The target was ATP synthase F1 subunit epsilon from Candidatus Trichorickettsia mobilis.

Target sequence: MDKKATILVNIVTPTSLLVSCQASMVIIPGEEGEFGVLPRHMLLISNLSAGIVKITKNGDILRYFVDGGIAQVTETAVNILTEFSVNLAVEQKNIIIEKINNYKAELEKANDQLYMDLICSNIARYEAMLRYIRQ

Starting minibinder sequence: EEEEEEEEERERAQQKKILRTIGRVLARLLEKILEALESEDDEEKDEEYEKVLDFLESFIKTFIAQVEKLKAKLKKQ

Predicted starting complex, target first:
């Protein structure tokens, strides 16, 4: 019986190793749908959709929003590389709403199409996060 | 055989997406490292950026190994 089996979960952004913990299971928002990873999973690299990485640790479920990226799964680790990820348990709705409003105000000032596209992408990202926090 | 060609094309498309993501993360990290070099007291950020660089190195090495396996499989044909 292999009750002590765990898998190392890493979520890495450009500025931080946001998550590094041992988990009994990880649910990953794959491009083709959510999939679960248990220890000793086969080797796999998958593109991610925007969604929630759910980490089962010590009976708790930790929820991290990721805005796309890559999951690399080995027998001992799940390595997630993403440009943006946040812990949903510590995010406050009012702060996210404030960020959205600031981006919308910035969009009103912008005249460069590439910059406007970037702002719109950020707005969409934070609006998606609000949907997951309300649930 | 037709399924084999479709799988190869899908794998190449997947590899392009992976490379794009790695590139964007690396570019953002390098920007932050350059900003930190202009700052004089940011040792805590330097340690975190080093962890990200170490992780990216390992991630890229694993990815390269997988690409090499795919290339060997294709040349076997």
């Amino acid at each position: 019986m292999d009750k002590k089996a765990t898998i190392l979960v890493n979520i890495v952004t450009p500025t931080s190793l946001l998550v590094s913990c041992q988990a009994s299971m990880v649910i990953i928002p794959g491009e083709e749908g959510e999939f679960g990873v248990l220890p000793r999973h086969m080797l796999l690299i998958s593109n991610l959709s925007a969604g929630i990485v759910k980490i089962t640790k010590n009976g708790d479920i930790l929820r991290y929003f990721v805005d796309g990226g890559i999951a690399q799964v080995t027998e001992t680790a799940v390595n997630i590389l993403t440009e943006f990820s946040v812990n949903l348990a510590v995010e406050q709705k009012n702060i996210i709403i404030e960020k959205i409003n600031n981006y919308k105000a910035e969009l009103e000032k912008a005249n460069d199409q590439l910059y406007m596209d970037l702002i719109c992408s950020n707005i969409a990202r934070y609006e998606a996060m609000l949907r997951y926090i309300r649930q | 055989e037709e399924e084999e060609e479709e799988e190869e094309e899908r794998e190449r498309a997947q590899q392009k997406k992976i490379l794009r993501t790695i590139g964007r993360v690396l570019a953002r990290l390098l920007e932050k490292i350059l900003e930190a070099l202009e700052s004089e007291d940011d040792e805590e950020k330097d340690e975190e950026y080093e962890k990200v660089l170490d992780f990216l190195e390992s991630f890229i090495k694993t990815f390269i190994a997988q690409v090499e396996k795919l290339k060997a499989k294709l040349k076997k044909q």

Every structure and outcome described here came from a model's prediction, not from an experiment.

The first variant had phenylalanine in place of Val25, on the binder's first helix, and it beat the starting design on predicted affinity. Valine had rested against the target's Pro14, Leu81 and Glu83. The ring gave up Glu83 but extended to Val12, Thr13 and Thr82, probably covering a largely nonpolar patch that valine was too short to span. This became the working design.

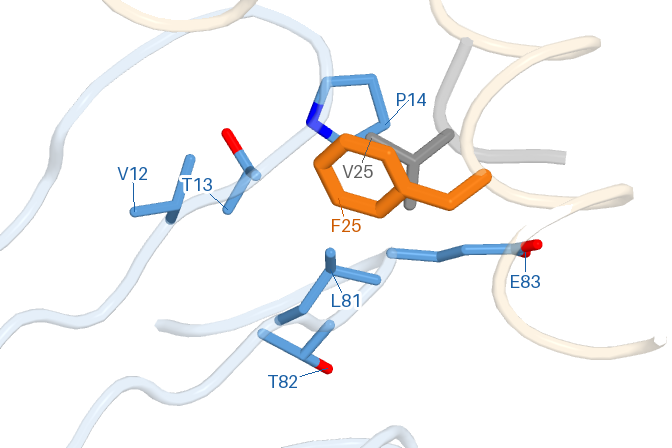
Phenylalanine in place of Val25 near target Val12, Pro14 and Leu81, with the old side chain gray, the new one orange and target residues blue. Dashes in these pictures mark polar contacts in a single prediction; some don't hold up in repeat predictions, and the text doesn't count them.

Predicted binding with glutamine in place of Ile22, on the same helix, was about the same. Isoleucine had lain against target Ile70. Glutamine kept that contact, reached Ile45 and hydrogen-bonded to Asn47, but the binder shifted and its Lys17 lost a salt bridge to target Glu31. Gains and losses apparently cancelled, and the edit was not kept.

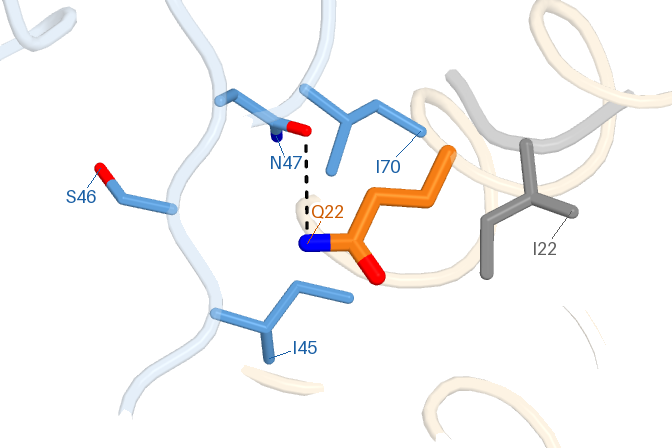
Glutamine in place of Ile22 near target Ile45, Asn47 and Ile70, with the old binder laid onto the new pose.

Three edits on the second helix, phenylalanine in place of Glu48, tyrosine in place of Val52 and asparagine in place of Thr62, seemed to hurt predicted binding badly. Phe48 only grazed the target, losing glutamate's hydrogen bond to the backbone of Leu17. Tyr52 found hydrogen bonds to the target backbone at Thr13 and Pro14 but left Ser16, while Asn62 traded Gln72 for Thr74. No one edit could be blamed, and all were dropped.

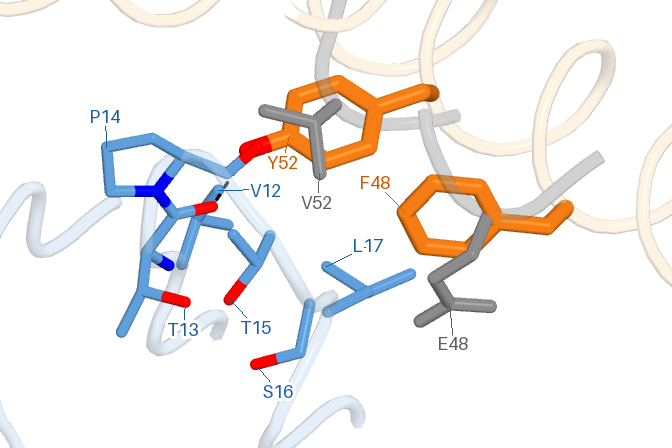
Tyrosine in place of Val52 and phenylalanine in place of Glu48, beside target residues Val12 through Leu17.

Against the working design, the variant with tyrosine in place of Phe55 lost on predicted affinity. This second-helix phenylalanine had sat on the target's strands at Asn10, Val12, Asn79 and Leu81. Tyrosine hydrogen-bonded to Asn10 and touched Leu17, but left Asn79 and Leu81. The new bond may not have repaid the lost packing.

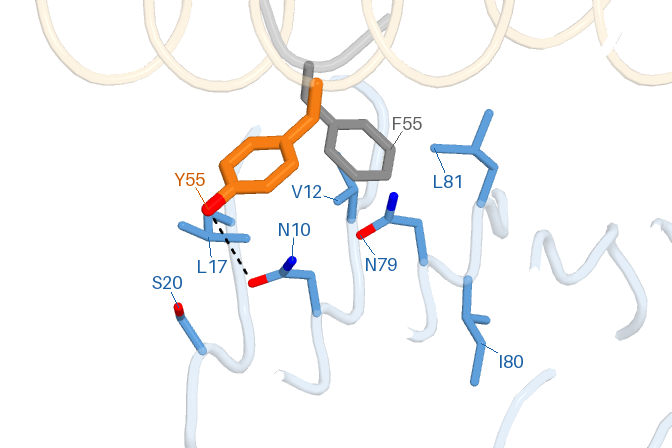
Tyrosine in place of Phe55 among target Asn10, Val12, Leu17, Asn79 and Leu81.

With leucine in place of Phe55, predicted binding was weaker. Leucine held on to target Asn10 alone, and the binder's Val52 also came off Val12. Although binder Ser58 picked up hydrogen bonds to target Gln72, a smaller, branched side chain apparently could not cover the surface as the flat ring had. Phe55 stayed.

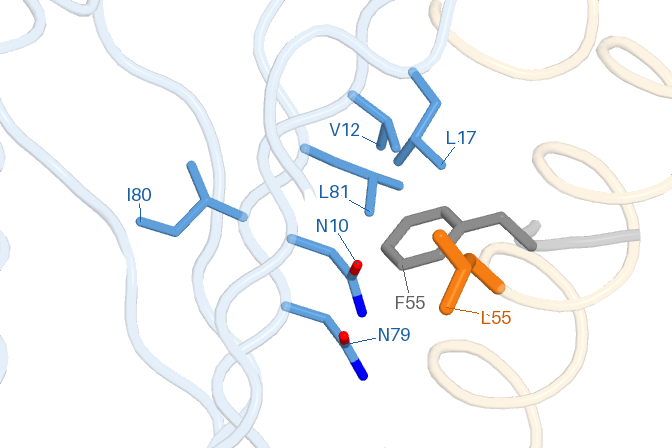
Leucine in place of Phe55 near target Asn10, Val12, Asn79 and Leu81.

Combining phenylalanine in place of Arg10, methionine in place of Phe55 and glutamine in place of Leu56 looked very damaging to predicted binding. The model could no longer place the binder with confidence. Arg10, on the first helix, had made no lasting contact, whereas Phe55 and Leu56 had both leaned on target Leu81. That made those two edits the likelier causes, though neither was isolated here. The variant was discarded.

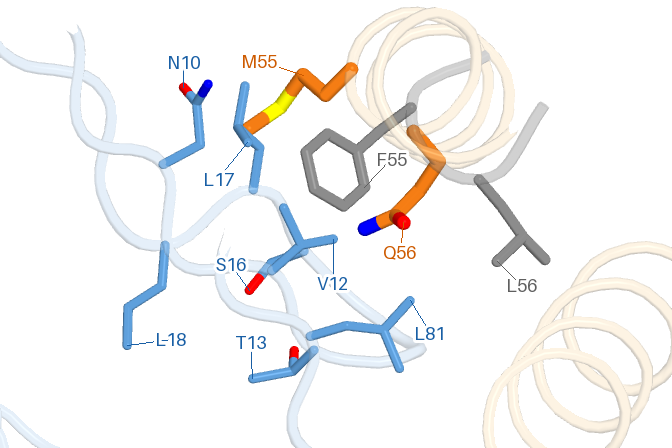
Methionine in place of Phe55 and glutamine in place of Leu56 near target Asn10, Val12 and Leu81, with the variant laid onto the earlier design's pose.

The variant with proline in place of Arg10, valine in place of Ile18 and leucine in place of Phe63 fell behind the working design on predicted affinity. On the first helix, Val18 kept target Ile70 but no longer reached Ile45, which Leu63 on the second helix still touched. Pro10 made no lasting contact, although proline can disrupt a helix. Thinner packing or a disturbed helix could have been responsible, and none of the edits was kept.

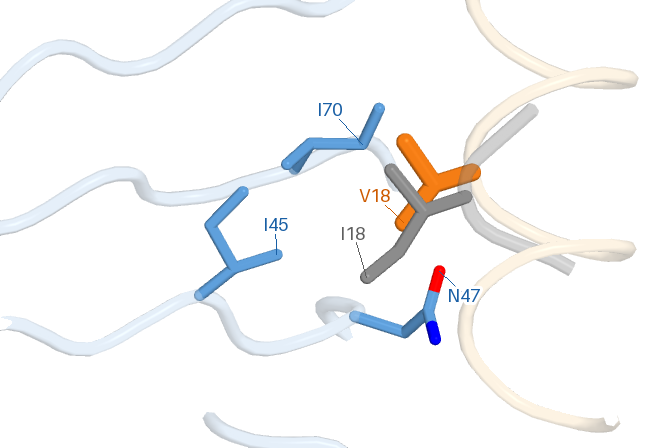
Valine in place of Ile18 near target Ile45, Asn47 and Ile70.

Predicted binding after three first-helix edits, serine in place of Lys17, tyrosine in place of Arg24 and methionine in place of Phe25, was far weaker. Ser17 hydrogen-bonded to target Asn47 but could not replace the salt bridge to Glu31. Tyr24, like the arginine, merely brushed Glu83, and Met25 lost the ring's reach to Val12 and Thr13. The losses may have added up, and the working design stood.

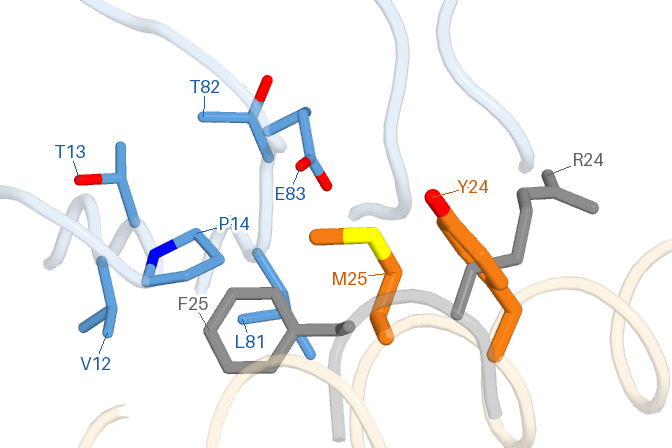
Methionine in place of Phe25 and tyrosine in place of Arg24 near target Val12, Pro14, Leu81 and Glu83.

Methionine in place of Glu48, on its own, appeared to hurt predicted binding. It lay against target Thr15 and Ser16, but the hydrogen bond to the Leu17 backbone was gone, as it had been with phenylalanine. An exposed backbone group generally needs a polar partner, which probably explained why glutamate suited this spot. Glu48 was retained.

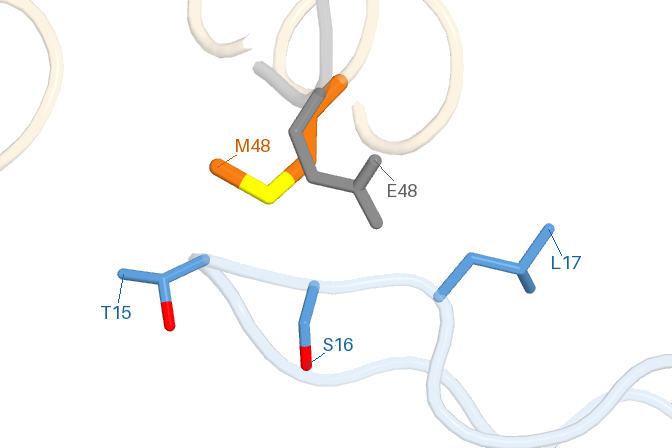
Methionine in place of Glu48 beside target Thr15, Ser16 and Leu17.

Against the working design, methionine in place of Phe25 alone lost on predicted affinity. The flexible chain kept most of the ring's partners but missed target Val12, and binder Val52 lost Val12 too. The loss was smaller than when Lys17 and Arg24 had also been replaced, suggesting that one or both of those edits had added to the damage. Phe25 remained.

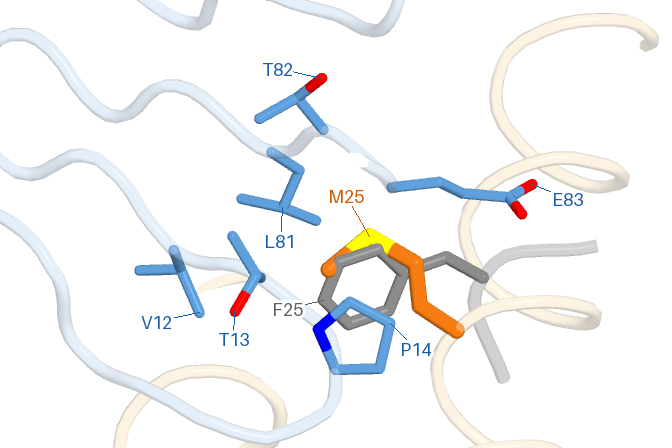
Methionine in place of Phe25 near target Val12, Thr13, Pro14, Leu81 and Thr82.

With isoleucine in place of Phe25, binding was predicted to be weaker. It touched target Pro14, Leu81 and Thr82 but fell short of Val12 and Thr13, and was set aside. Valine, methionine and isoleucine had all missed Val12, so the ring's advantage probably lay in its reach and breadth as well as its hydrophobicity.

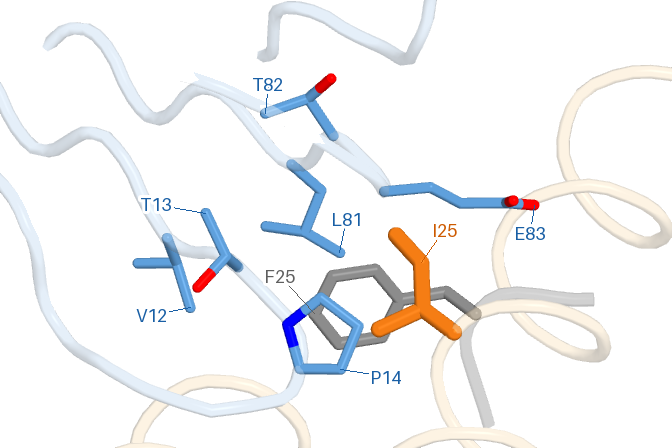
Isoleucine in place of Phe25 near target Val12, Pro14, Leu81 and Thr82.

Asparagine in place of Leu56 seemed to hurt predicted binding severely. Leucine had packed against target Leu81 from the second helix, and without it no reliable arrangement of the complex emerged. An amide is costly to bury against a nonpolar side chain, an explanation that would also fit the earlier variant carrying glutamine here. Leu56 was kept.

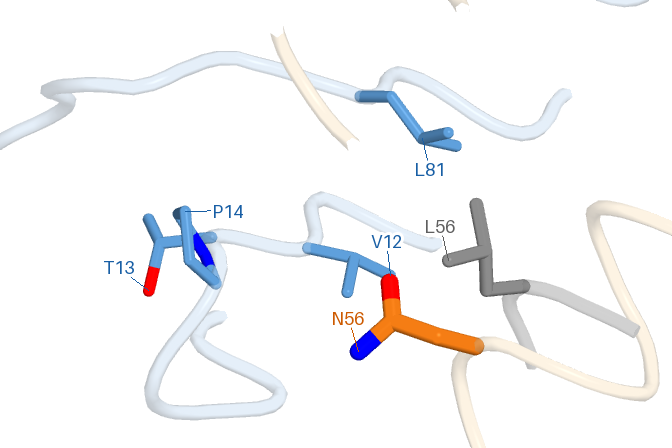
Asparagine in place of Leu56 near target Val12, Pro14 and Leu81.

The variant with valine in place of Phe59, on the second helix, won on predicted affinity. Valine kept target Gln72 and Leu81 but gave up Ile70, Asn79 and a backbone hydrogen bond to Gln72, so its own contacts did not explain the gain. Elsewhere, binder Gln14 and Thr21 formed hydrogen bonds to target Glu32 and Asn47, respectively, and binder Phe55 reached Leu17. Perhaps the smaller side chain let the helices settle better. Val59 joined Phe25 in the working design.

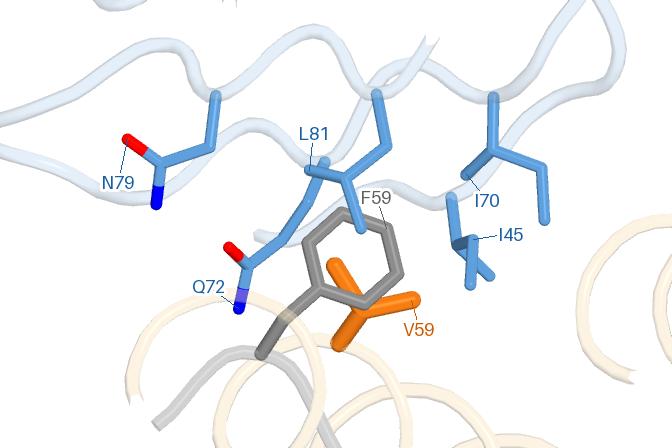
Valine in place of Phe59 near target Ile70, Gln72, Asn79 and Leu81.

Predicted binding with aspartate in place of Phe63 was far weaker. The ring had only skimmed target Ile45 in the working design, yet the variant could not be placed confidently, which so light a contact hardly explained. A charge may have been unwelcome beside Ile45, or the ring may have supported the binder's own fold. The edit was dropped.

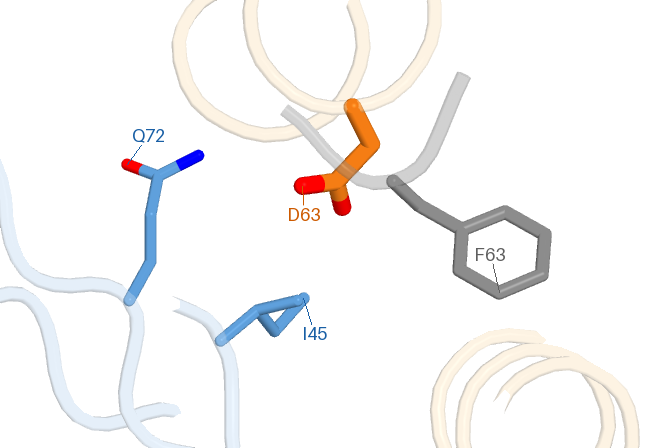
Aspartate in place of Phe63 near target Ile45 and Gln72.

Tryptophan in place of Phe55 looked very costly to predicted binding. It touched the same target residues as phenylalanine, Asn10, Val12, Leu17 and Asn79, so the contacts offered no explanation. Taken with tyrosine and leucine, the result suggested a site closely matched to phenylalanine's size and shape, and Phe55 stayed.

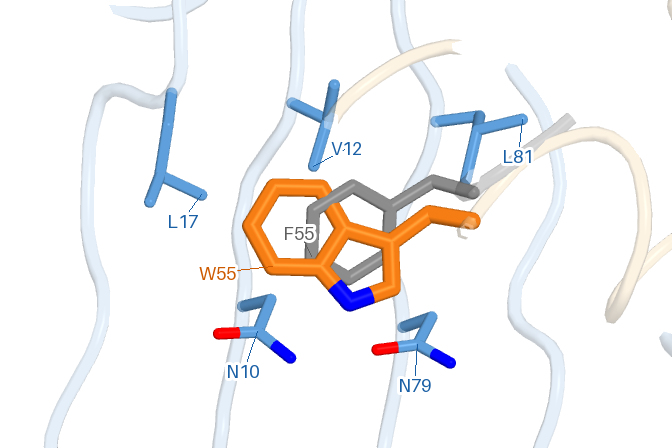
Tryptophan in place of Phe55 among target Asn10, Val12, Leu17 and Asn79.

Against the working design, the variant with isoleucine in place of Gln66 lost heavily on predicted affinity. Glutamine had rested on target Ile45 from the later part of the second helix. A nonpolar replacement might seem a natural match, but the model found no convincing placement for the binder. The cause was unclear, though branching so near the backbone may have fitted poorly. Gln66 was retained.

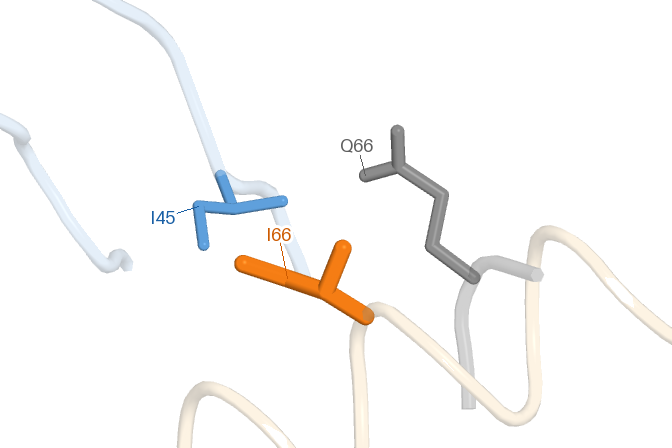
Isoleucine in place of Gln66 near target Ile45, with the variant laid onto the earlier design's pose.

Predicted binding with serine in place of Glu1, methionine in place of Ile18 and phenylalanine in place of Leu29 was stronger. Position 1, at the binder's tip, had no lasting contact either way, and Met18 only brushed target Ile45 and Asn47 where isoleucine had packed on Ile45 and Ile70. Further along the first helix, Leu29 had touched just Pro14, whereas Phe29 spread across Val12, Thr13, Pro14, Leu81 and Thr82. That was the patch Phe25 had first covered, and Phe25 now lay toward Gly69 and Ile70. The added ring was a plausible source of the gain, which came despite losing binder Lys17's salt bridge, but it was never tested alone. All three edits were carried forward.

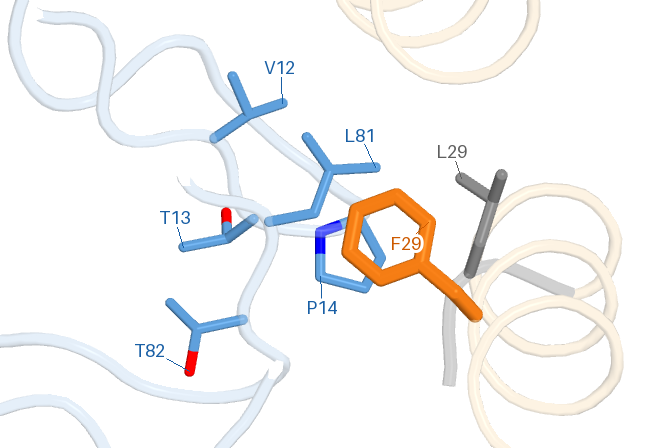
Phenylalanine in place of Leu29 near target Val12, Thr13, Pro14, Leu81 and Thr82, with the old binder laid onto the new pose.

That variant was the best overall, carrying Ser1, Met18, Phe25, Phe29 and Val59. Its interface was modelled with confidence, and its predicted binding was far stronger than the starting design's.

Final sequence: SEEEEEEEERERAQQKKMLRTIGRFLARFLEKILEALESEDDEEKDEEYEKVLDFLESVIKTFIAQVEKLKAKLKKQ

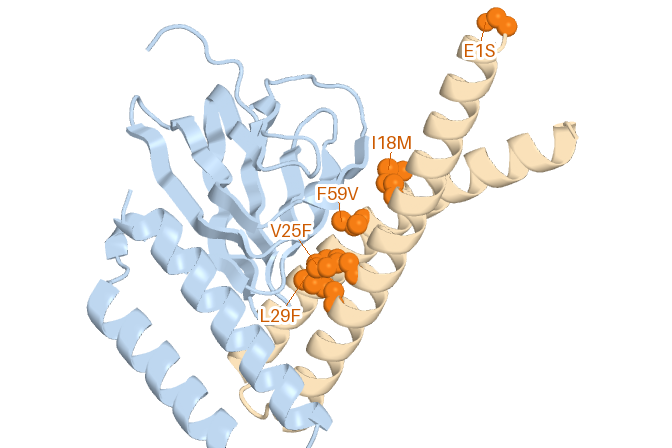
The final complex, with the target pale blue, the binder pale orange and side chains that differ from the start as orange spheres.

The predictions favored a binder that covered the target's nonpolar surface at Val12, Pro14, Ile70 and Leu81 with well-fitted side chains from both helices. On the first helix, that meant phenylalanine at 25 and, less certainly, at 29, with Ile22 and Leu26 against target Ile70. On the second, it meant phenylalanine at 55, leucine at 56 and compact valine at 59, with Val52 against target Val12 and Pro14. Around this center, the best design used polar binder residues: Glu48 bonded to the Leu17 backbone, Ser58 and Thr62 bonded to Gln72, Arg28 paired with Glu83, and Gln66 rested on Ile45.

The predictions argued against aliphatic side chains at binder position 25, against tyrosine, leucine or tryptophan at 55, and against nonpolar replacements for Glu48. Asparagine at 56, aspartate at 63 and isoleucine at 66 were each enough to leave the modelled complex in doubt. Neither bulk nor an extra hydrogen bond guaranteed a gain, and the predictions favored matching each side chain to the space beneath it.